Side-chain swaps in a minibinder against a SnoaL-like protein

The target was a SnoaL-like domain-containing protein from Thalassotalea, possibly a single domain of it.

Target sequence: MLVAADINALFKRYLAGFIQQNLAEVASCYQTPCTLTTPEEMQYIVDDAQLECTLLEIFSQLSVANVAEIKVPYGSFDTINTELALVCLHWQFIDQNQQTFAEFCAFYHIELTAQGKAKIRHVISHDLSELKHLSTTINFDNI

Starting 70-residue binder: RRRRRFRIRRDVRKRLLRFFIRLYQNGILPKSFFLYAVLYDVDEDDADEEERRLRRRARRLYRRLKRRLQ

In silico complex, binder last:
Amino acid sequence: MLVAADINALFKRYLAGFIQQNLAEVASCYQTPCTLTTPEEMQYIVDDAQLECTLLEIFSQLSVANVAEIKVPYGSFDTINTELALVCLHWQFIDQNQQTFAEFCAFYHIELTAQGKAKIRHVISHDLSELKHLSTTINFDNI
Amino acid sequence: RRRRRFRIRRDVRKRLLRFFIRLYQNGILPKSFFLYAVLYDVDEDDADEEERRLRRRARRLYRRLKRRLQ
Repeated sequence: MLVAADINALFKRYLAGFIQQNLAEVASCYQTPCTLTTPEEMQYIVDDAQLECTLLEIFSQLSVANVAEIKVPYGSFDTINTELALVCLHWQFIDQNQQTFAEFCAFYHIELTAQGKAKIRHVISHDLSELKHLSTTINFDNI
Repeated sequence: RRRRRFRIRRDVRKRLLRFFIRLYQNGILPKSFFLYAVLYDVDEDDADEEERRLRRRARRLYRRLKRRLQ
């Protein structure tokens, strides 16, 4: 049964993985096949190898941007049923001069797997103006 | 009202554009989290002439490579 603690643990691990540039930890948050979608393009990721390649590309782009800090100032979720949740995060990327260089929001479709693990199935990224305040706030303290 | 923009600073946009150009020249087409933001979701009034030139080149290389890999 998918409960609030599962969502909090998943996204704390996900954010920690990005902060530490830990590919395996970030990848462990996804269930393949999965999708990553922007307003112009849907990326369908069929297996773990393709997910790894995608994450390496994202990390490379963050390095090119000279990222120094990755923050999620706000996140919230709705539990849809015992196996499904919707999450919305505000992402903030800060450079080595302590200036924000990118901000946006992302929506996540979360499924409980047959093994009882909460995993990301779909990601949709939008402009920060689309940020939603869902029923329950995610606590990112101590990250 | 038009589509909202991902907010990426000009200096960072130029760095990413140069990086993407190098990848395209080496036959690599990343499925980029930032690709949309620097190629298409741009306020041209905030761009300087160097950025506009980089974007035109990047778009041309991107289209050519994407077609070849399809």

All structures and outcomes described here were computed rather than measured, and real binding may differ.

The first candidate combined Arg15Ile, Leu29Val and Lys31Glu, and its predicted hold on the target was weaker than that of the starting design, which remained the incumbent. Binder Arg15, in the first helix, had hydrogen-bonded to the backbone of target Val64 and Ala65, which an isoleucine side chain cannot do. Loop residue Leu29 had made no lasting contact, while Lys31 had touched target Gln43 and Glu57, where another acid might be repelled. No reliable complex emerged, leaving the cause open.

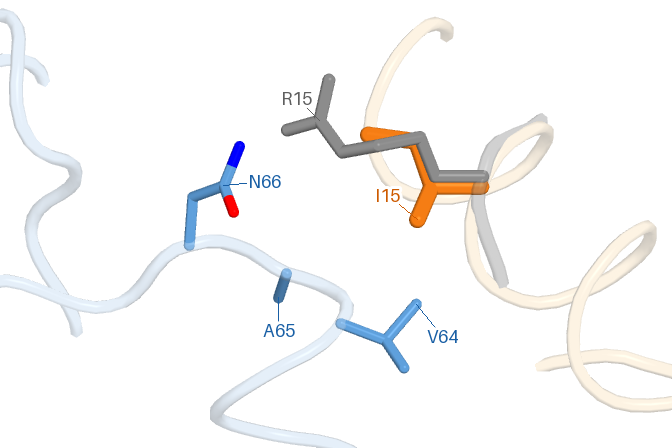
Arg15Ile, overlaid on the earlier pose near target Val64, Ala65 and Asn66, with the old side chain gray, the new one orange and target residues blue. Throughout, dashed lines are the polar contacts of just the one model drawn; only those that persist from model to model count as bonds in the text.

Phe20Gln was evaluated next, and the prediction was neutral. In the first helix, the phenylalanine had rested against target Gln61, which the glutamine only grazed, while binder Arg7 gained contact with target Glu103. The ring appeared dispensable here, but the incumbent was retained.

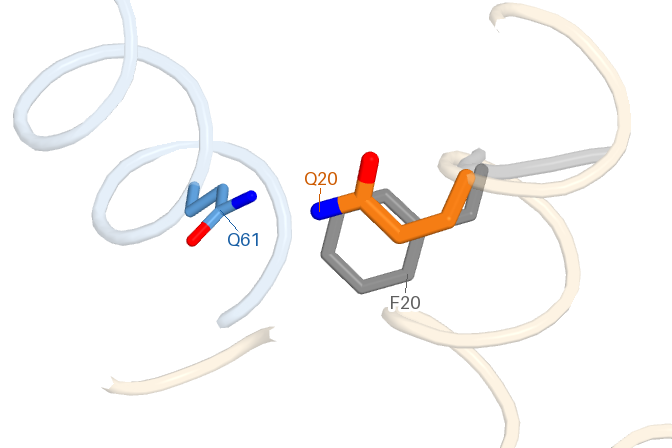
Phe20Gln beside target Gln61.

Leu16Tyr, Lys31Gln and Phe33Lys, placed together in the incumbent, appeared highly unfavorable to predicted binding. Binder Leu16 had lain against target Gln61 and Val64, Lys31 against Gln43, and Phe33, in the second helix, against Phe104. A charged lysine is a poor partner for such a hydrophobic surface, although without a dependable model the loss could not be traced to any one swap.

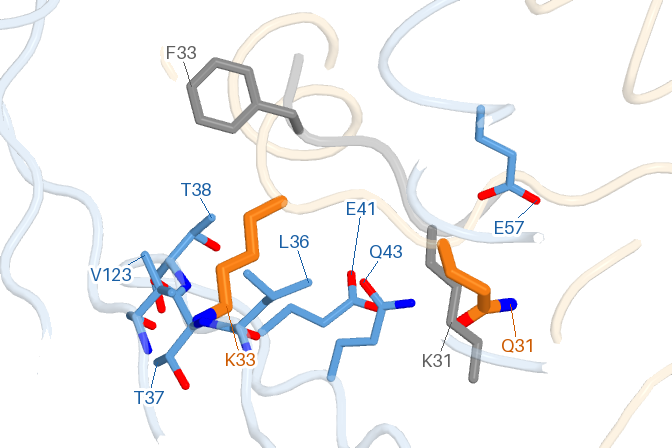
Phe33Lys and Lys31Gln, overlaid on the earlier pose near target Thr38, Glu41, Gln43 and Glu57.

Following Arg7His, Arg9Trp and Tyr36Lys, the binder was predicted to bind more weakly, and its placement became uncertain. Binder Arg7 had only brushed the target, and Tyr36 had leaned on target Glu40. Arg9, in the N-terminal loop, had formed a salt bridge with target Asp95 while packing on Phe101 and pairing with its backbone. Tryptophan cannot supply that charge, which may have contributed.

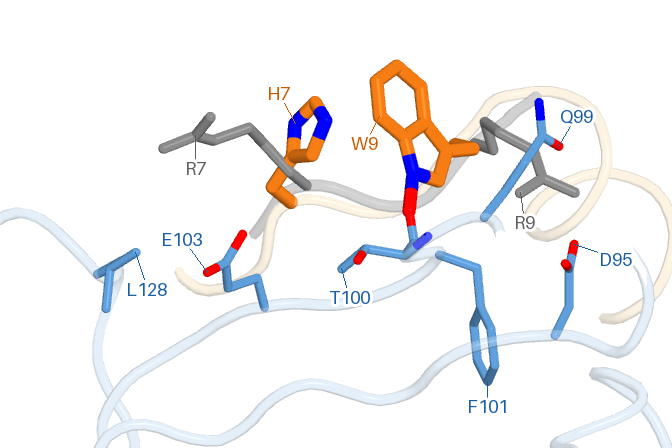
Arg9Trp and Arg7His near target Asp95, Phe101 and Glu103.

The binder bearing Phe19Val was expected to adhere about as well as the incumbent, and did not replace it. The first-helix ring had covered target Gln61 and Val64, whereas valine reached only Val64. Binder Arg15 also lost its bond to target Ala65, and Lys31 its contact with Gln43. A small hydrophobic side chain apparently sufficed at position 19.

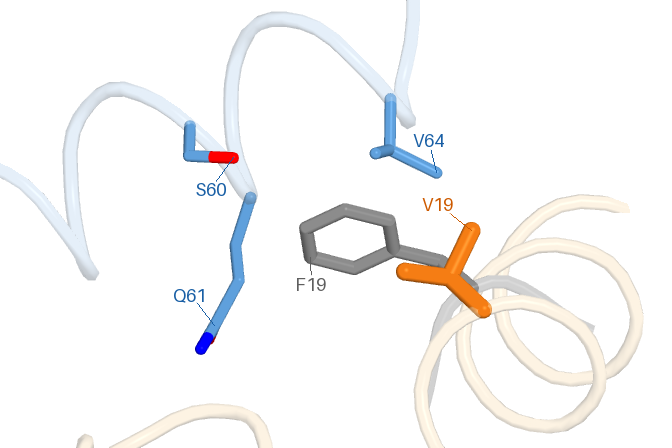
Phe19Val near target Ser60, Gln61 and Val64.

For the candidate with Phe6Val, Arg9Met and Phe33Ala, the computed verdict was much poorer binding. Binder Phe6 had spread over target Phe104, Ser125, His126 and Asp127, and Phe33 had also met Phe104. Shrinking both plausibly uncovered that patch just as methionine removed the charge facing target Asp95, but no credible complex was available to confirm this.

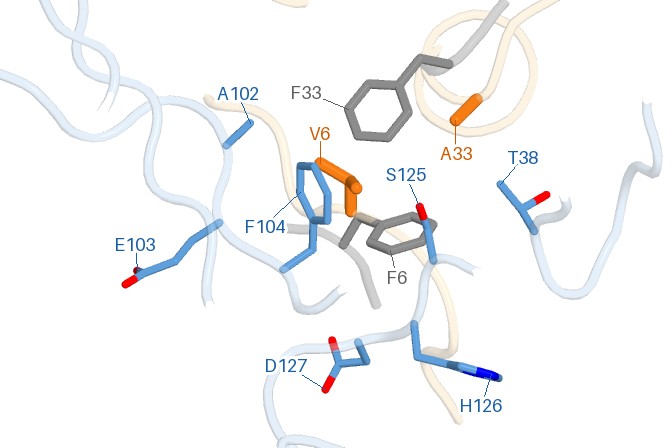
Phe6Val and Phe33Ala near target Phe104, Ser125, His126 and Asp127.

In the Ile8Tyr and Arg15Trp variant, the predicted hold on the target was far weaker. Binder Ile8 had skimmed target Phe101 and Ala102, and Arg15 had bonded to the backbone of Val64 and Ala65. Either large ring may have been hard to accommodate, though the modelled arrangement was too uncertain to tell.

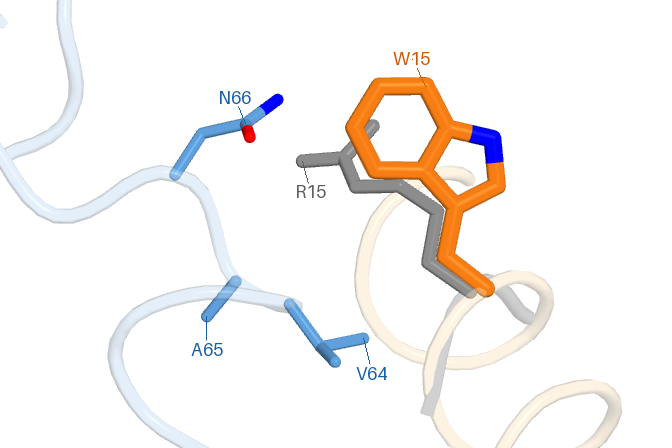
Arg15Trp, overlaid on the earlier pose near target Val64, Ala65 and Asn66.

Arg9Met, Leu16Tyr and Phe33Trp were assessed together, and the prediction was strongly unfavorable. The candidate gave up the salt bridge to target Asp95 and enlarged the side chains facing target Gln61, Val64 and Phe104. Lost charge and crowding were both possible causes, and the model found no convincing position for the binder.

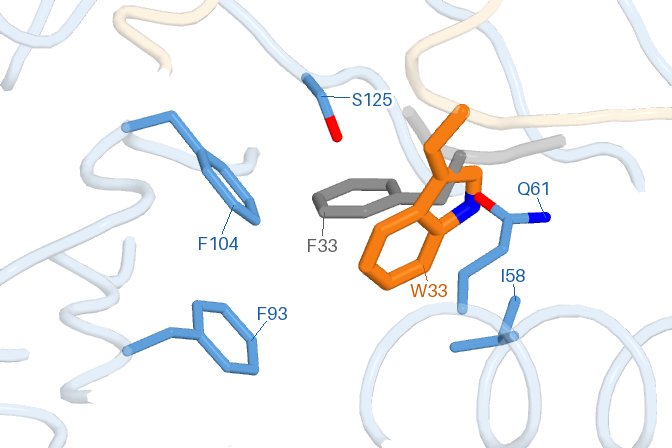
Phe33Trp near target Ile58, Phe93, Phe104 and Ser125.

Introducing Arg9Asn, Pro30Gly and Phe34Tyr seemed very damaging to predicted binding, and the starting design stayed in place. Asparagine lacks the reach and charge with which Arg9 had met target Asp95. Glycine removed the proline ring from target Glu57 and probably loosened the binder's loop, while tyrosine added a hydroxyl to a ring that had sat against target Gln61 and Leu62. No trustworthy complex distinguished these effects.

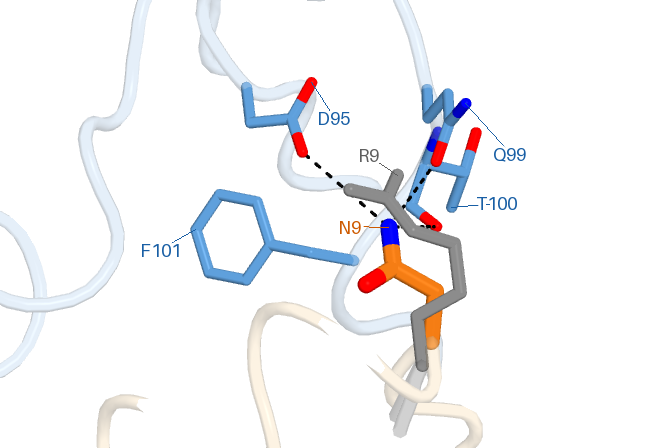
Arg9Asn near target Asp95, Thr100 and Phe101.

After Ile8Val, the binder was predicted to bind more strongly, and this candidate became the incumbent. Valine is shorter by a methylene group, yet both side chains made only glancing contact with target Phe101 and Ala102. The contacts did not explain the gain.

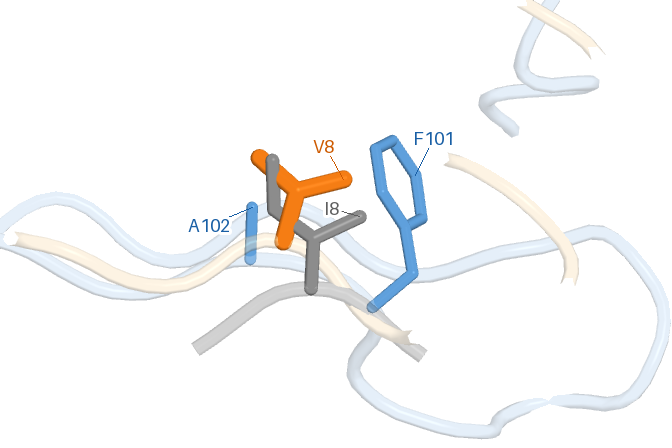
Ile8Val near target Phe101 and Ala102.

The candidate bearing Arg7Tyr was expected to bind about as well as the new incumbent, and was not kept. Where the loop arginine had grazed the target strand, tyrosine packed on Phe101 and Ala102 and made a backbone hydrogen bond with Glu103. Binder Arg5 also gained packing on target Pro39 and backbone pairing with Asp127. A fuller interface did not in itself improve the prediction.

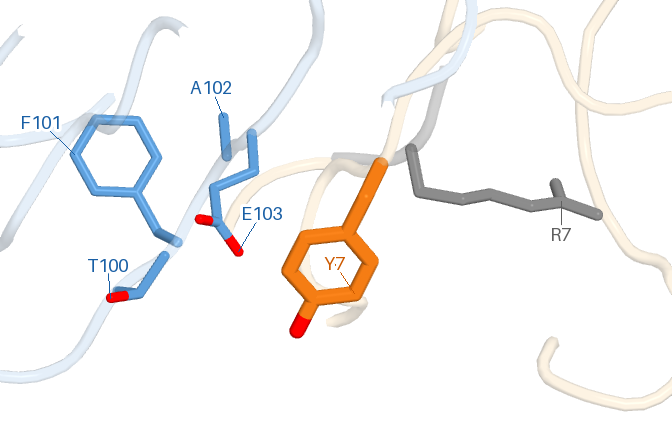
Arg7Tyr beside target Thr100, Phe101, Ala102 and Glu103.

With Arg4Ala, Arg15Lys and Phe19Leu, the computed result was much weaker binding. Alanine lost the faint contacts of Arg4 with target Pro39, Asp127 and Glu130. Lysine brushed only target Val64, where Arg15 had also brushed Ala65 and Asn66, and leucine preserved the packing on Val64. Binder Lys31 gained a bond to target Gln43, and Tyr62 and Lys66 to Glu41. Such modest changes did not account for so large a decline.

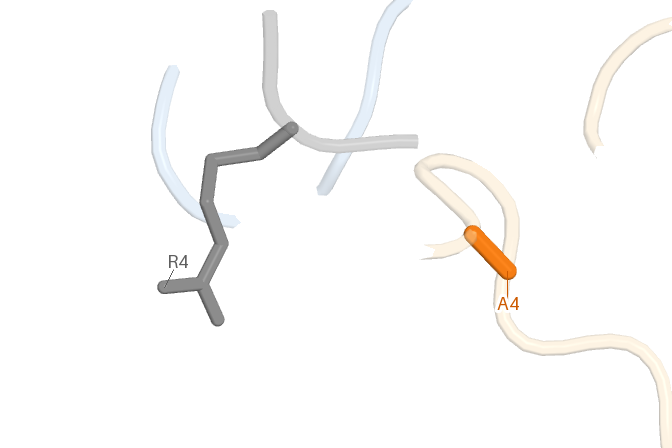
Arg4Ala, with the old binder overlaid on the new pose and no target residue near enough to draw.

In the variant with Arg1Gln, Arg3Asn and Arg15Ala, the modelled hold was weaker. Position 1 stayed clear of the target, but Asn3 gave up a salt bridge with target Glu40 and merely grazed Asp127, while Ala15 retained only a light touch on Val64. Binder Lys31 and Tyr62 gained bonds to target Glu41, and Phe33 met Phe93. Removing positive charge opposite an acidic target may have outweighed these additions.

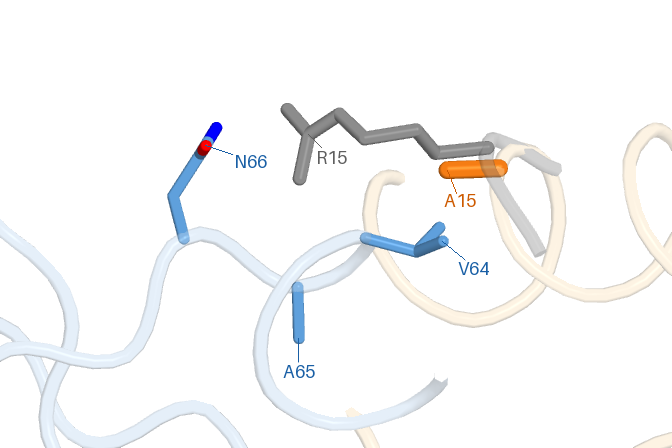
Arg15Ala near target Val64, Ala65 and Asn66.

Arg7Tyr was then evaluated together with Phe33Pro, and the prediction was favorable, so both were carried forward. Tyr7 lay along target Thr100, Phe101 and Ala102, with its backbone bonded to Glu103. Pro33 kept the contact with target Phe104 and exchanged Ile58 for Ser125. Binder Phe34 reached target Phe93, Phe19 reached Ser60 and Lys31 formed a salt bridge with Glu41, although Leu16 left Val64 and Lys31 lost its bond to Glu57. Since Arg7Tyr alone had been neutral, proline evidently made the difference in this background, perhaps because its compact ring suited the start of the second helix and allowed a closer fit.

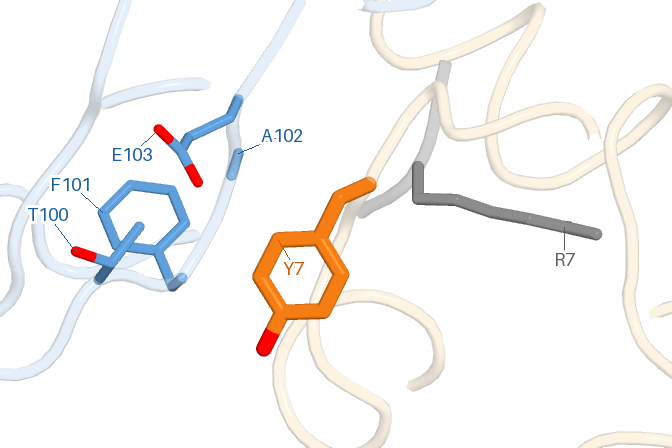
Arg7Tyr against target Thr100, Phe101, Ala102 and Glu103.

The reversal Tyr7Arg, placed in this incumbent, appeared unfavorable to predicted binding. Arginine preserved the backbone bond to target Glu103 but lost the packing along Thr100 to Ala102, while binder Leu16 regained target Val64. Tyrosine therefore seemed to contribute once Pro33 was present, and it was retained.

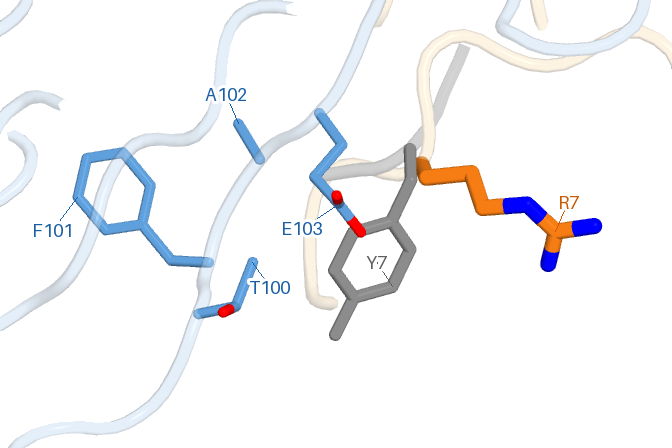
Tyr7Arg beside target Thr100, Phe101, Ala102 and Glu103.

Following Phe20His, the binder was expected to bind more weakly. Histidine kept the packing on target Gln61 and added a hydrogen bond to it, and binder Leu16 and Phe34 gained contact with target Val64 and Gln61, respectively. However, Pro33 left target Ser125, Phe34 left Phe104, and binder Tyr40 lost its bond to Glu41. As glutamine had earlier been tolerated at position 20, these shifts were a likelier cause than polarity itself.

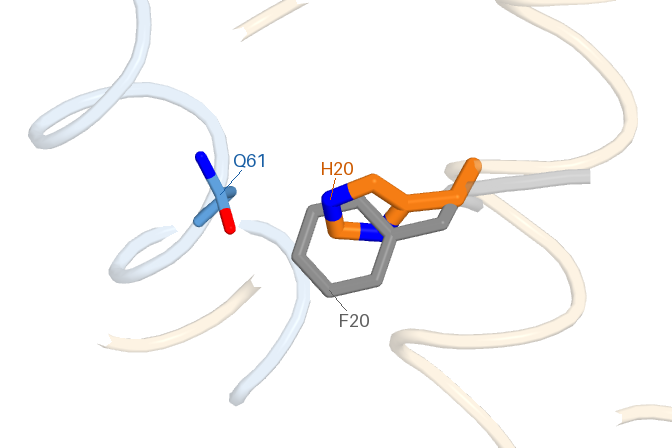
Phe20His beside target Gln61.

The binder bearing Lys31Phe was predicted to adhere better than the incumbent, and succeeded it. Lysine had paired with target Glu41 and touched Gln43, whereas the ring settled across Leu36, Thr37, Thr38, Glu41, Met42 and Gln43. Binder Tyr7 also gained packing on target Glu103, and Ser32 on Ile58. Covering this broad strand surface was apparently worth more than the salt bridge, whose benefit is often offset by the cost of shedding water.

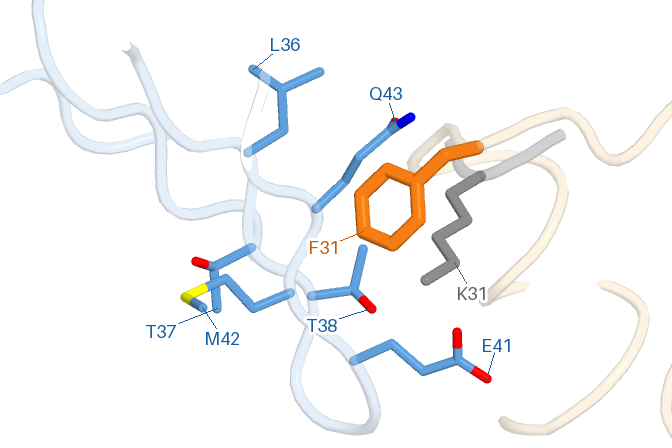
Lys31Phe against target Leu36, Thr37, Thr38, Glu41, Met42 and Gln43.

For Arg4Gly, Phe6Ile and Tyr40Phe together, the computed verdict was stronger binding, and all were adopted. Gly4, like the arginine, hardly engaged the target. Ile6 kept target Phe104 and His126, relinquished Pro39 and Ser125, and gained Asp127. Binder Phe40, in the second helix, lost the tyrosine's packing on target Glu40 and its hydrogen bond to Glu41, while Phe34 gained target Ala102. The contacts offered no clear explanation, and no swap could be credited individually.

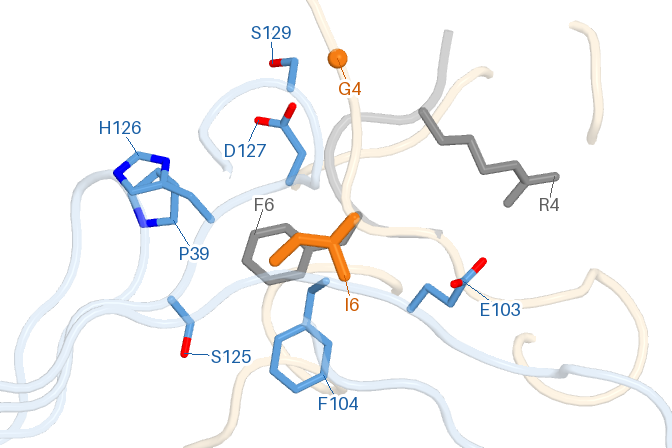
Phe6Ile and Arg4Gly near target Phe104, His126, Asp127 and Ser129.

In the Pro33Tyr variant, the predicted hold was far weaker, and the swap was rejected. Tyrosine kept target Ser125 but abandoned Phe104 for Thr38 and Ile58. Binder Phe31 shifted from target Thr37 and Met42 toward Thr54, Glu57 and Ile58, and Tyr7 lost its packing on Glu103. The bulky ring seemed to displace its neighbor, consistent with the earlier advantage of proline over phenylalanine.

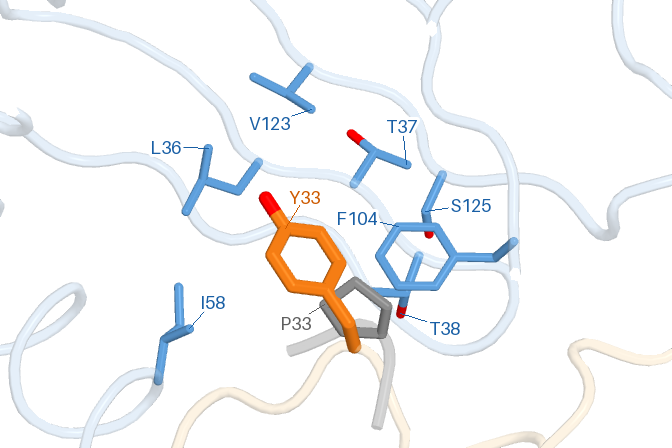
Pro33Tyr near target Thr38, Ile58, Phe104 and Ser125.

The best design overall thus carried Arg4Gly, Phe6Ile, Arg7Tyr, Ile8Val, Lys31Phe, Phe33Pro and Tyr40Phe. It was predicted to bind far better than the starting design, with a confidently modelled interface.

Final sequence: RRRGRIYVRRDVRKRLLRFFIRLYQNGILPFSPFLYAVLFDVDEDDADEEERRLRRRARRLYRRLKRRLQ

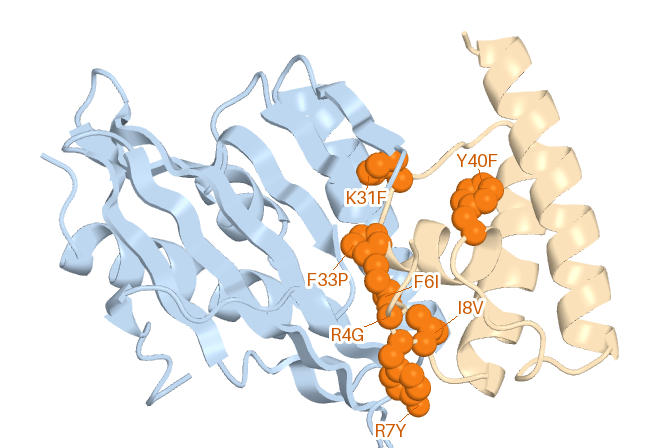
The final complex, with the target pale blue, the binder pale orange and side chains that differ from the start as orange spheres.

The predictions favored a binder that covered the target's strands with well-sized, largely hydrophobic side chains. The clearest preferences were phenylalanine at binder position 31 over target Leu36 to Gln43, compact proline at 33 against Phe104 and Ser125, and, alongside that proline, tyrosine at 7 along Thr100 to Glu103. Valine was preferred to isoleucine at 8 for reasons the contacts did not reveal. Binder Ile6 and Phe34 completed the cover around target Phe104. On the target helix, binder Val12, Leu16, Phe19 and Phe20 covered Ser60 to Ala65, with valine at 19 and glutamine at 20 tolerated in the starting design.

Polar anchors came from binder Arg9 at target Asp95, Arg15 at the Val64 backbone, Ser32 at Gln61, and Tyr62 and Lys66 at Glu41. Every candidate that replaced Arg9 or Arg15 fared worse, always with other swaps present, so the predictions only tentatively favored keeping them. They argued more directly against a large aromatic residue at 33, histidine at 20, and assuming that an added hydrogen bond or a retained salt bridge would outweigh good packing.